Side chain changes in a minibinder against an SRPBCC family protein

The surface our binder covers on its target, an SRPBCC family protein, has two characters. One part is a greasy helix, with a strand beside it offering phenylalanine and leucine. The other is a stretch of strand where arginines flank a tryptophan.

The target sequence is: MPVTVTTRIAAAPEAVWDLVADITRMGQWSPETTRCRWLTEPPGPRVGARFTGANAHRGRRWRTVCTVVAADRGREFSFDVVGAGFLAVARWTYTFRPVDGGCEVTETYTDRRGPALKLFGIAALGITDRDAHNRRTMTETLARLRAAAQA

Our starting binder, 69 residues in three helices, is: SKDNVTLAEFKADFDDLMARLKKYIDYTEEYGDLNDTDIRDDYLMAKEIYNFFDALTVEQLYALFVKNN

The predicted pose of the binder on its target:
């Protein structure tokens, strides 16, 4: 079941989209992702473009490779996440809807892990309620994004 | 359906994961630059996952999976 968080941001949908789609700034919003860079040339948010992320949680570090699956400026930005180069982990989706005075941004996480990898996350990473954990980190991400967009 | 993962289905996923982790670990030990922090971090995470699963039987792991599902 996907996890979804929504917030309102007092900025144009395209402006907020530009912040999200600049994955090199993801470390400014994400509590777990510290640094991202484009792997595909030329760099930029296009369907099929790939980027890598450095992640940390509870003293553990790992890398992800992500593939952009939607890049509709002002409406949608979405990517698939692979861990350790081959393990399907997630799909992340950001949608943007104009509202009076700004933009409604919705962040959606879809779990793509198999049963064994789910068990590892609980047992070894200490994430006993993955949905509650994700909802907490996603809420923080949107709060930081809002602060940046409204500055 | 959505929450009914059988032991056989869990075992198939577990076996596939273990085989892929083993290949990745072996490849990285032979060809990887473990002085590169990025490569070393991924390698150490892969080893941690592998060692977690190797320490228990598939039946024990399935029991833990069912308990937490």
């Amino acid at each position: 079941m996907p996890v979804t968080v929504t917030t309102r941001i007092a900025a144009a949908p395209e402006a907020v989209w530009d912040l999200v789609a600049d994955i090199t700034r993801m470390g400014q919003w994400s509590p777990e992702t510290t640094r991202c860079r484009w792997l595909t040339e030329p760099p930029g948010p296009r369907v099929g473009a790939r980027f890598t992320g450095a992640n940390a949680h509870r003293g553990r570090r790992w890398r992800t490779v992500c593939t952009v699956v939607a890049a509709d400026r002002g409406r949608e930005f979405s990517f698939d996440v692979v861990g350790a180069g081959f393990l399907a982990v997630a799909r992340w989706t950001y949608t943007f809807r104009p509202v009076d005075g700004g933009c409604e941004v919705t962040e959606t996480y879809t779990d793509r892990r198999g049963p064994a990898l789910k068990l590892f996350g609980i047992a070894a990473l200490g994430i006993t309620d993955r949905d509650a954990h994700n909802r907490r980190t996603m809420t923080e991400t949107l709060a930081r994004l809002r602060a940046a967009a409204q500055a | 359906s959505k929450d009914n993962v059988t032991l056989a289905e869990f075992k198939a996923d577990f076996d596939d994961l273990m085989a892929r982790l083993k290949k990745y670990i072996d490849y990285t030990e032979e060809y990887g630059d473990l002085n590169d922090t990025d490569i070393r971090d991924d390698y150490l995470m892969a080893k941690e996952i592998y060692n977690f699963f190797d320490a228990l039987t598939v039946e024990q792991l399935y029991a833990l999976f069912v308990k937490n599902n």

The binder's first helix lies across target Phe86, Leu87, Pro115 and Ala116. Its second runs from target Arg63 and Arg60 to Phe120 and Ala123, and its third meets target Pro115, Leu119 and Ile122.

Every structure and every shift in binding I describe is computed, not measured. Each variant is made from the best design so far, which I call the template, and compared with it.

We begin with three changes: Leu17 to Phe, Arg20 to Val and Glu48 to Trp. In the first helix, Leu17 touches target Leu87 and Ala116, and Arg20 hydrogen bonds to the backbone of target Phe86. In the second, Glu48 touches target Phe120 and forms a salt bridge with Arg60. Computationally, this variant binds less well than the template. Phe17 and Trp48 add target Leu117 and Ala124, and Val20 shifts to Leu87, but both polar links vanish. I cannot divide the blame.

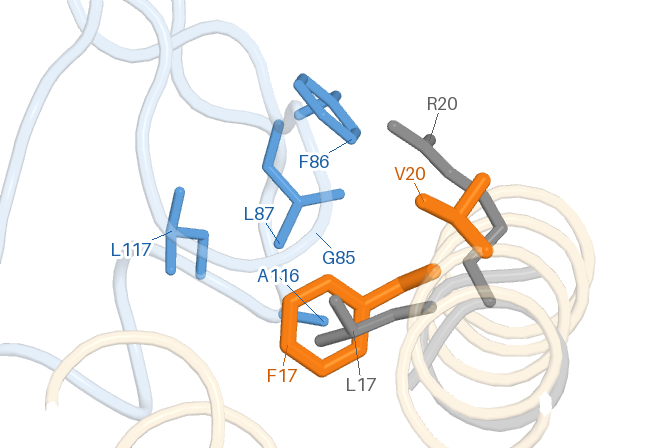
Leu17 to Phe and Arg20 to Val near target Phe86, Leu87 and Ala116, with old side chains gray, new ones orange and target residues blue. Each close-up shows one of several predicted models, with close polar atoms joined by dashes; the text counts only contacts that most of the models share.

Now take Arg20 to Lys alone. The arginine leans on target Phe86 as well as bonding to its backbone. My guess, from the prediction, is that binding is about unchanged, so the template stays. Lysine still touches Phe86 without the hydrogen bond, which suggests that bond is worth little.

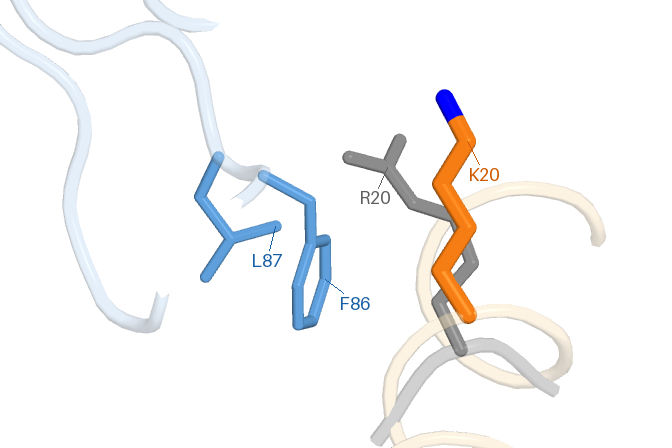
Arg20 to Lys beside target Phe86 and Leu87.

Next come Glu48 to Asp, Ile49 to Tyr and, in the third helix, Phe65 to Tyr. On the target, Glu48 meets Arg60 and Phe120, Ile49 meets Phe120, and Phe65 meets Pro115. Where these changes are made, predicted affinity slips. Asp48 keeps only the salt bridge, while Tyr49 adds target Leu117 and Tyr65 adds Leu119. Burying hydroxyls against a greasy helix may be costly, though no change is isolated.

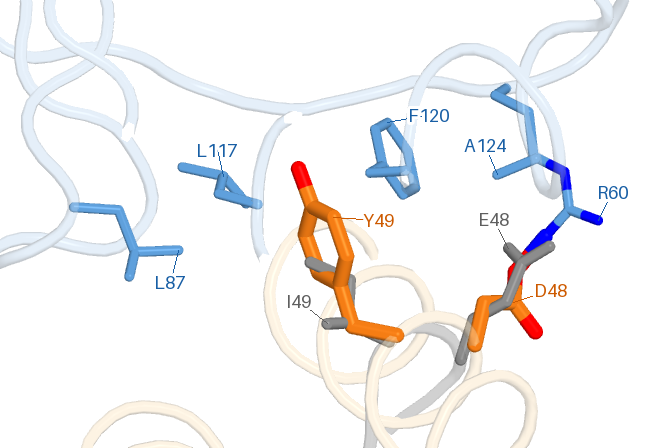
Ile49 to Tyr and Glu48 to Asp near target Arg60, Leu117 and Phe120.

Val5 to Met alters the binder's opening loop, where valine rests against target Pro115. For this variant, modelled binding persists about unchanged. Methionine touches the same proline. Farther off, binder Asp42 trades its backbone hydrogen bond to target Arg63 for a salt bridge, and packing around target Arg60 loosens, with no evident net effect.

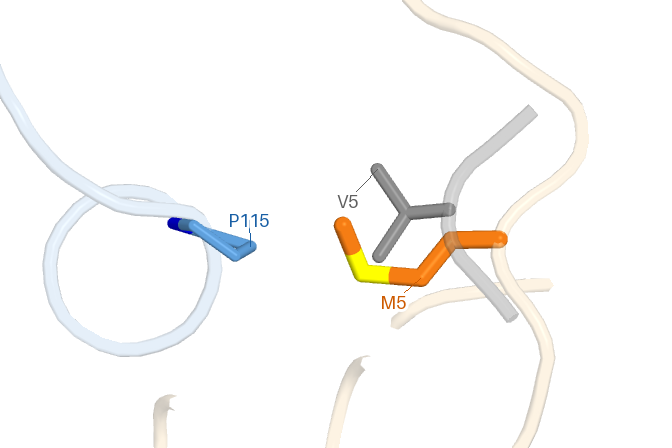
Val5 to Met beside target Pro115.

Phe53 to Trp enlarges a ring in the second helix that touches target Ala116 and Phe120. In the calculation, this binder compares unfavorably with the template. Tryptophan keeps both partners and adds target Leu119, but distant Asp42 on the binder loses its hydrogen bond. Perhaps the extra bulk shifts how the helix sits.

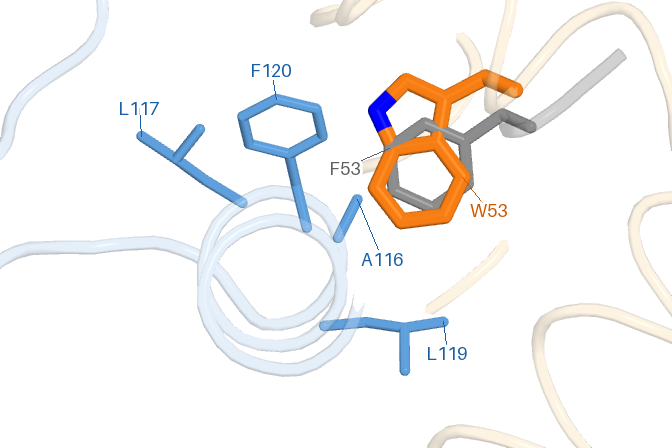
Phe53 to Trp among target Ala116, Leu119 and Phe120.

Phe53 to Val puts a small, branched side chain in place of that ring against target Ala116 and Phe120. I expect this change to weaken binding. Valine makes no lasting contact with the target and is probably too short to reach it.

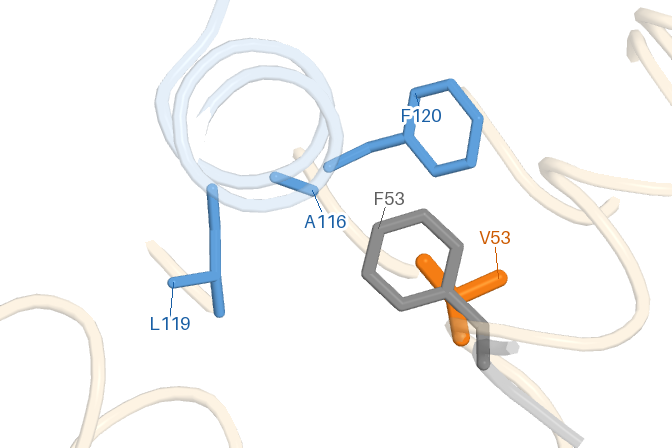
Phe53 to Val with target Ala116, Leu119 and Phe120.

Next door, Phe52 to Tyr adds a hydroxyl to a ring lying on target Leu119, Phe120 and Ala123. Here computed affinity is roughly preserved, and we keep the template. Tyrosine lets go of Leu119 but holds the other two, which seems to be enough.

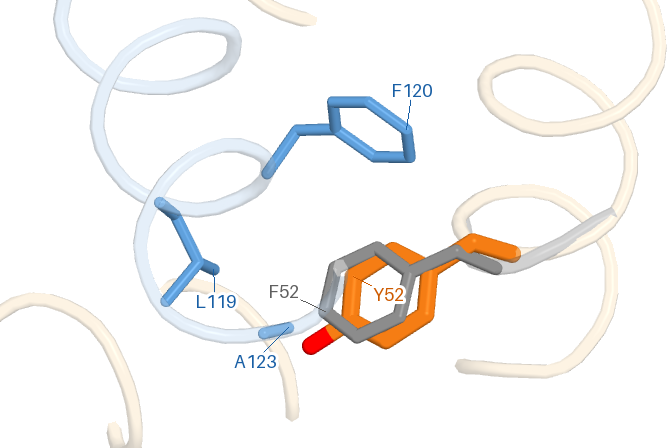
Phe52 to Tyr with target Leu119, Phe120 and Ala123.

Now consider Leu17 to Phe by itself, where leucine sits against target Leu87 and Ala116. For this variant, predicted binding deteriorates sharply. The ring has the same partners, but binder Phe10 loses target Ala116, just as in the earlier triple change. I suspect the ring props the first helix away from the surface.

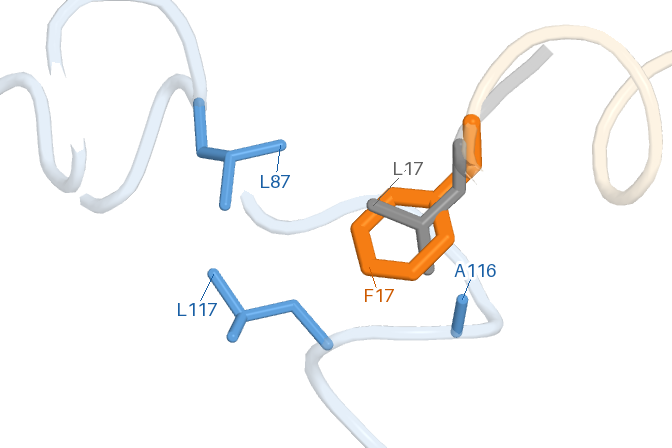
Leu17 to Phe with target Leu87, Ala116 and Leu117.

Leu17 to Tyr offers target Leu87 and Ala116 a different ring in place of leucine. Computationally, it binds less well than the template. Tyrosine keeps Leu87 and reaches target Phe86 and Leu117, but leaves Ala116. Both rings point to a space better suited to leucine.

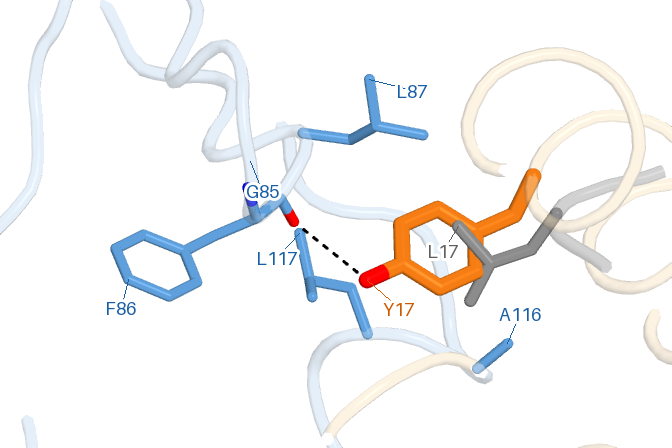
Leu17 to Tyr with target Phe86, Leu87, Ala116 and Leu117.

Back in the loop, Val5 to Leu lengthens the side chain touching target Pro115. My reading of the prediction is that binding stays much the same. Leucine meets that proline as valine and methionine do, so the exact shape seems unimportant here.

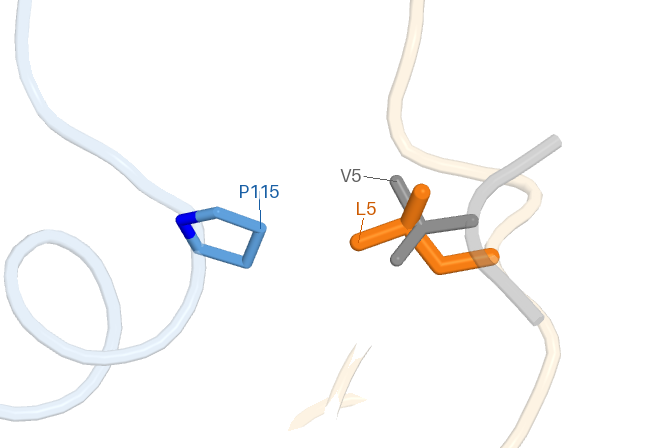
Val5 to Leu beside target Pro115.

Phe14 to Arg puts a charge in the first helix, where the ring only grazes target Ala116. With this change, predicted affinity climbs, and the variant becomes the template. Arginine makes equally faint contact, so the contacts do not explain the gain. Possibly a polar side chain suits this marginal position.

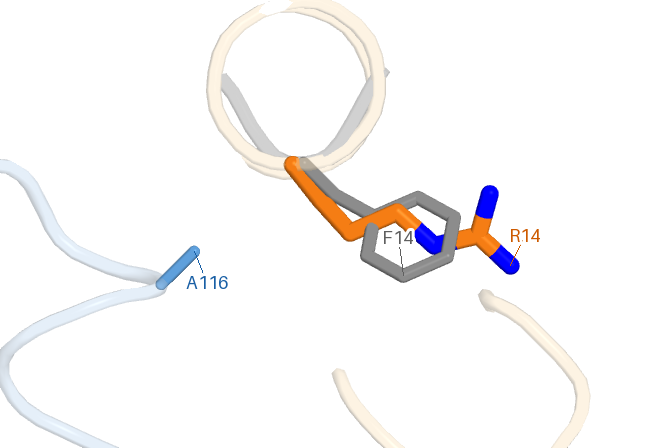
Phe14 to Arg near target Ala116.

With Arg14 carried forward, Phe52 to Ile removes the ring covering target Leu119, Phe120 and Ala123. Modelled binding deteriorates badly. Isoleucine reaches only Phe120. Since tyrosine is tolerated, I infer that this spot needs a broad aromatic face to span neighboring turns of the target helix.

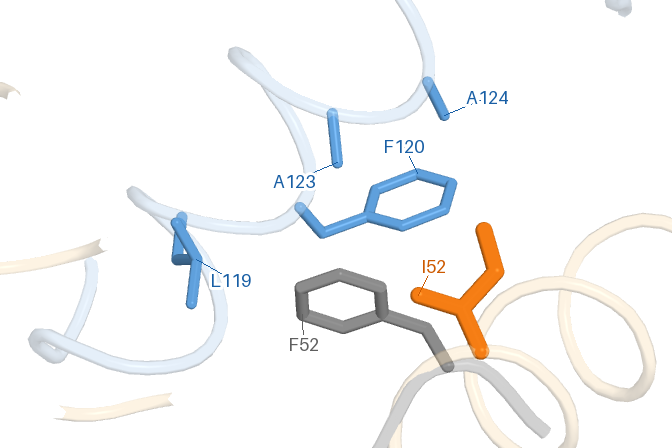
Phe52 to Ile with target Leu119, Phe120 and Ala123.

Another variant combines Arg20 to Met, Asp38 to Tyr and Glu48 to Val. Arg20 touches target Phe86, while the two acids, both in the second helix, pair with target Arg63 and Arg60. In the calculation, it compares unfavorably with the template. Met20 keeps Phe86, Val48 touches target Phe120, and Tyr38 meets target Ala54 and Arg63, with a backbone hydrogen bond to the latter. Both salt bridges are gone, a plausible shared cost on so positive a surface.

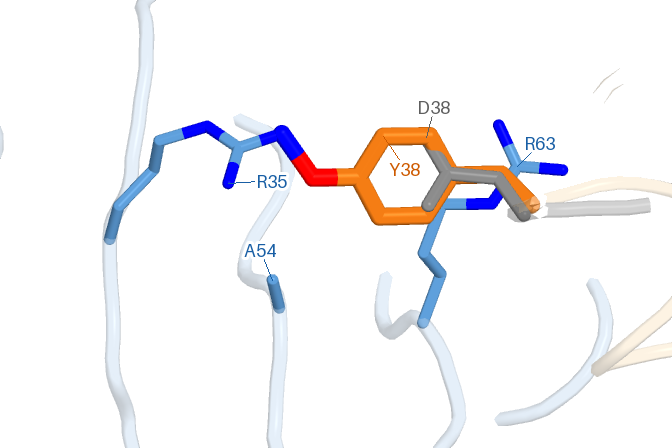
Asp38 to Tyr with target Arg35, Ala54 and Arg63.

Phe10 to Tyr alters a first helix ring resting on target Pro115 and Ala116. My expectation is that it weakens binding. Tyrosine keeps both contacts, though binder Phe65 loses one with target Leu119. The hydroxyl may fit poorly in this nonpolar cluster.

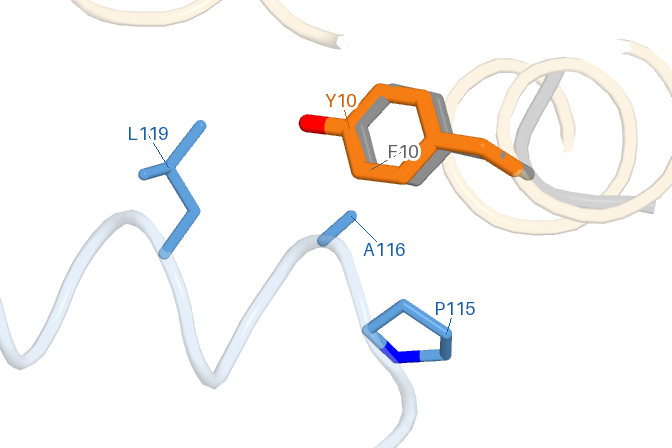
Phe10 to Tyr with target Pro115, Ala116 and Leu119.

Asp41 to Met replaces an acid in the second helix that, in the current template, touches target Arg61 without a salt bridge. Computed affinity rises, and Met41 joins Arg14 in the template. Methionine lies against target Trp62 and Arg63. A flexible, nonpolar chain probably suits the tryptophan and the arginine's hydrocarbon stem, so even a charged patch can offer hydrophobic contact.

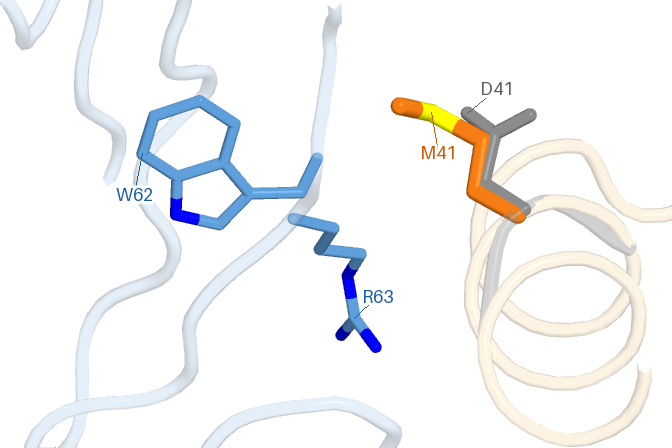
Asp41 to Met near target Trp62 and Arg63, with the old binder overlaid on the new pose.

Asp13 to Thr concerns a first helix residue that touches target Gly114 and Pro115 and hydrogen bonds to the backbone of Ala116. For this variant, predicted binding falls steeply. Threonine keeps the bond and the proline but loses Gly114. It also lacks the negative charge, which likely matters at the start of the target helix, where backbone amides are exposed.

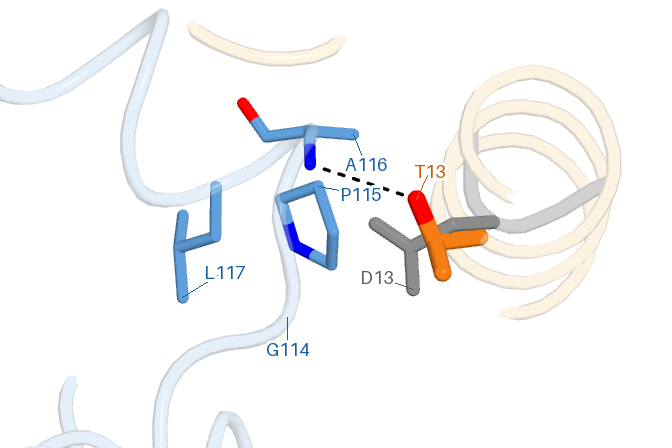
Asp13 to Thr with target Gly114, Pro115 and Ala116.

Met45 to Ile sits midway along the second helix, where methionine now spans target Ala84 and Phe120. Computationally, this variant binds less well than the template. Isoleucine retains only Phe120 and, despite some new contacts elsewhere, binder Asp38 and Asp42 loosen their hold on target Arg63. Methionine's reach appears useful.

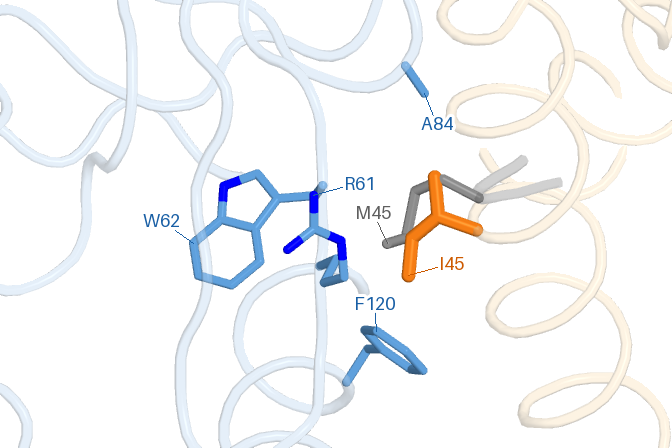
Met45 to Ile with target Trp62, Ala84 and Phe120.

Now combine Asp13 to Glu, Met45 to Leu and Ile49 to Phe. On the target, Asp13 meets Gly114 through Ala116, Met45 meets Ala84 and Phe120, and Ile49 meets Phe120. I expect these changes to weaken binding greatly. Glu13 keeps the hydrogen bond, Leu45 loses Phe120, and Phe49 adds target Leu87 and Leu117, while binder Leu17 loses target Ala116 and Leu117. The new ring may crowd Leu17 out, but any of the three could contribute.

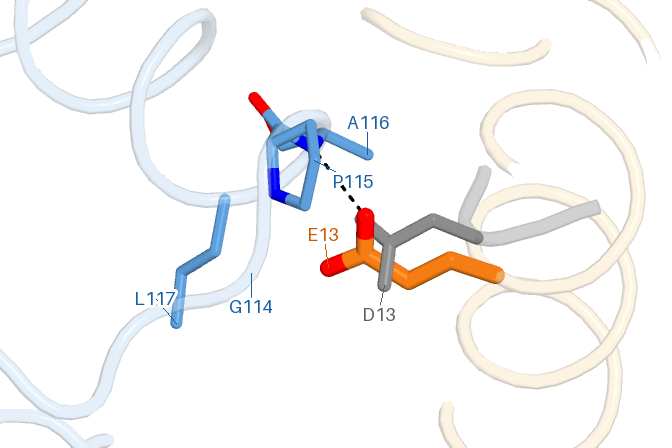
Asp13 to Glu with target Gly114, Pro115 and Ala116.

Tyr24 to Ala, Phe53 to Leu and Asn68 to Tyr alter each helix once. On the target, Tyr24 touches Phe86, Phe53 touches Ala116 and Phe120, and Asn68 touches Ile122. Where these changes are made, predicted affinity climbs, and all three enter the template. Ala24 still meets Phe86, Leu53 keeps only Ala116, and Tyr68 adds target Thr128. Binder Arg14 and Ile49 also settle against target Ala116 and Leu117. The helices may seat more closely, though I cannot credit any single change.

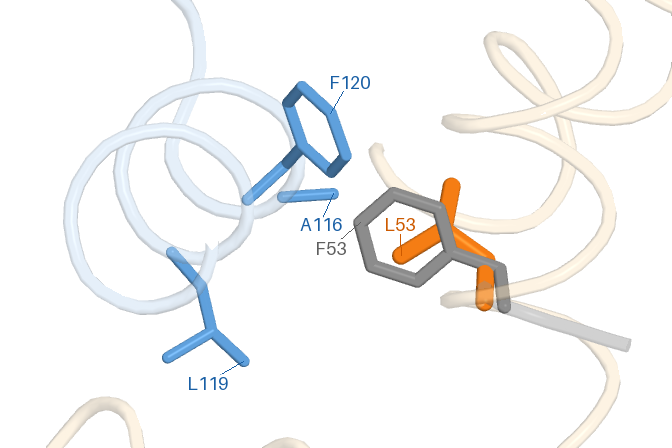
Phe53 to Leu with target Ala116, Leu119 and Phe120.

That variant is the best overall. It carries Arg14, Ala24, Met41, Leu53 and Tyr68, is predicted to bind far better than the start, and has a confidently modelled interface.

Its sequence is: SKDNVTLAEFKADRDDLMARLKKAIDYTEEYGDLNDTDIRMDYLMAKEIYNFLDALTVEQLYALFVKYN

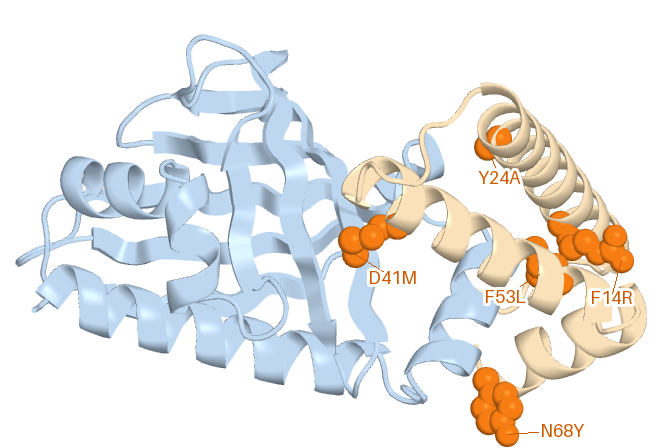
The whole final complex, with the target pale blue, the binder pale orange and side chains that differ from the start as orange spheres.

So what does this target want? Around its greasy helix, the predictions favor a close fit: binder Asp13 at the backbone of target Ala116, Phe10 and Leu17 beside it, and an aromatic ring at position 52 over target Phe120 and Ala123. Binder position 53 takes phenylalanine, or leucine in the company of Ala24 and Tyr68. Toward the arginines, they favor methionines at binder positions 41 and 45 near target Trp62, and probably acids at 38 and 48, though those are changed only in groups. They also prefer arginine to phenylalanine at binder position 14, while positions 5 and 20 accept similar side chains.

The changes they disfavor in the binder are rings at 17, tyrosine at 10, threonine at 13, isoleucine at 45 or 52, and tryptophan or valine at 53. Several losing variants put a larger side chain against more of the target, so judge a change also by whether its neighbors keep their contacts.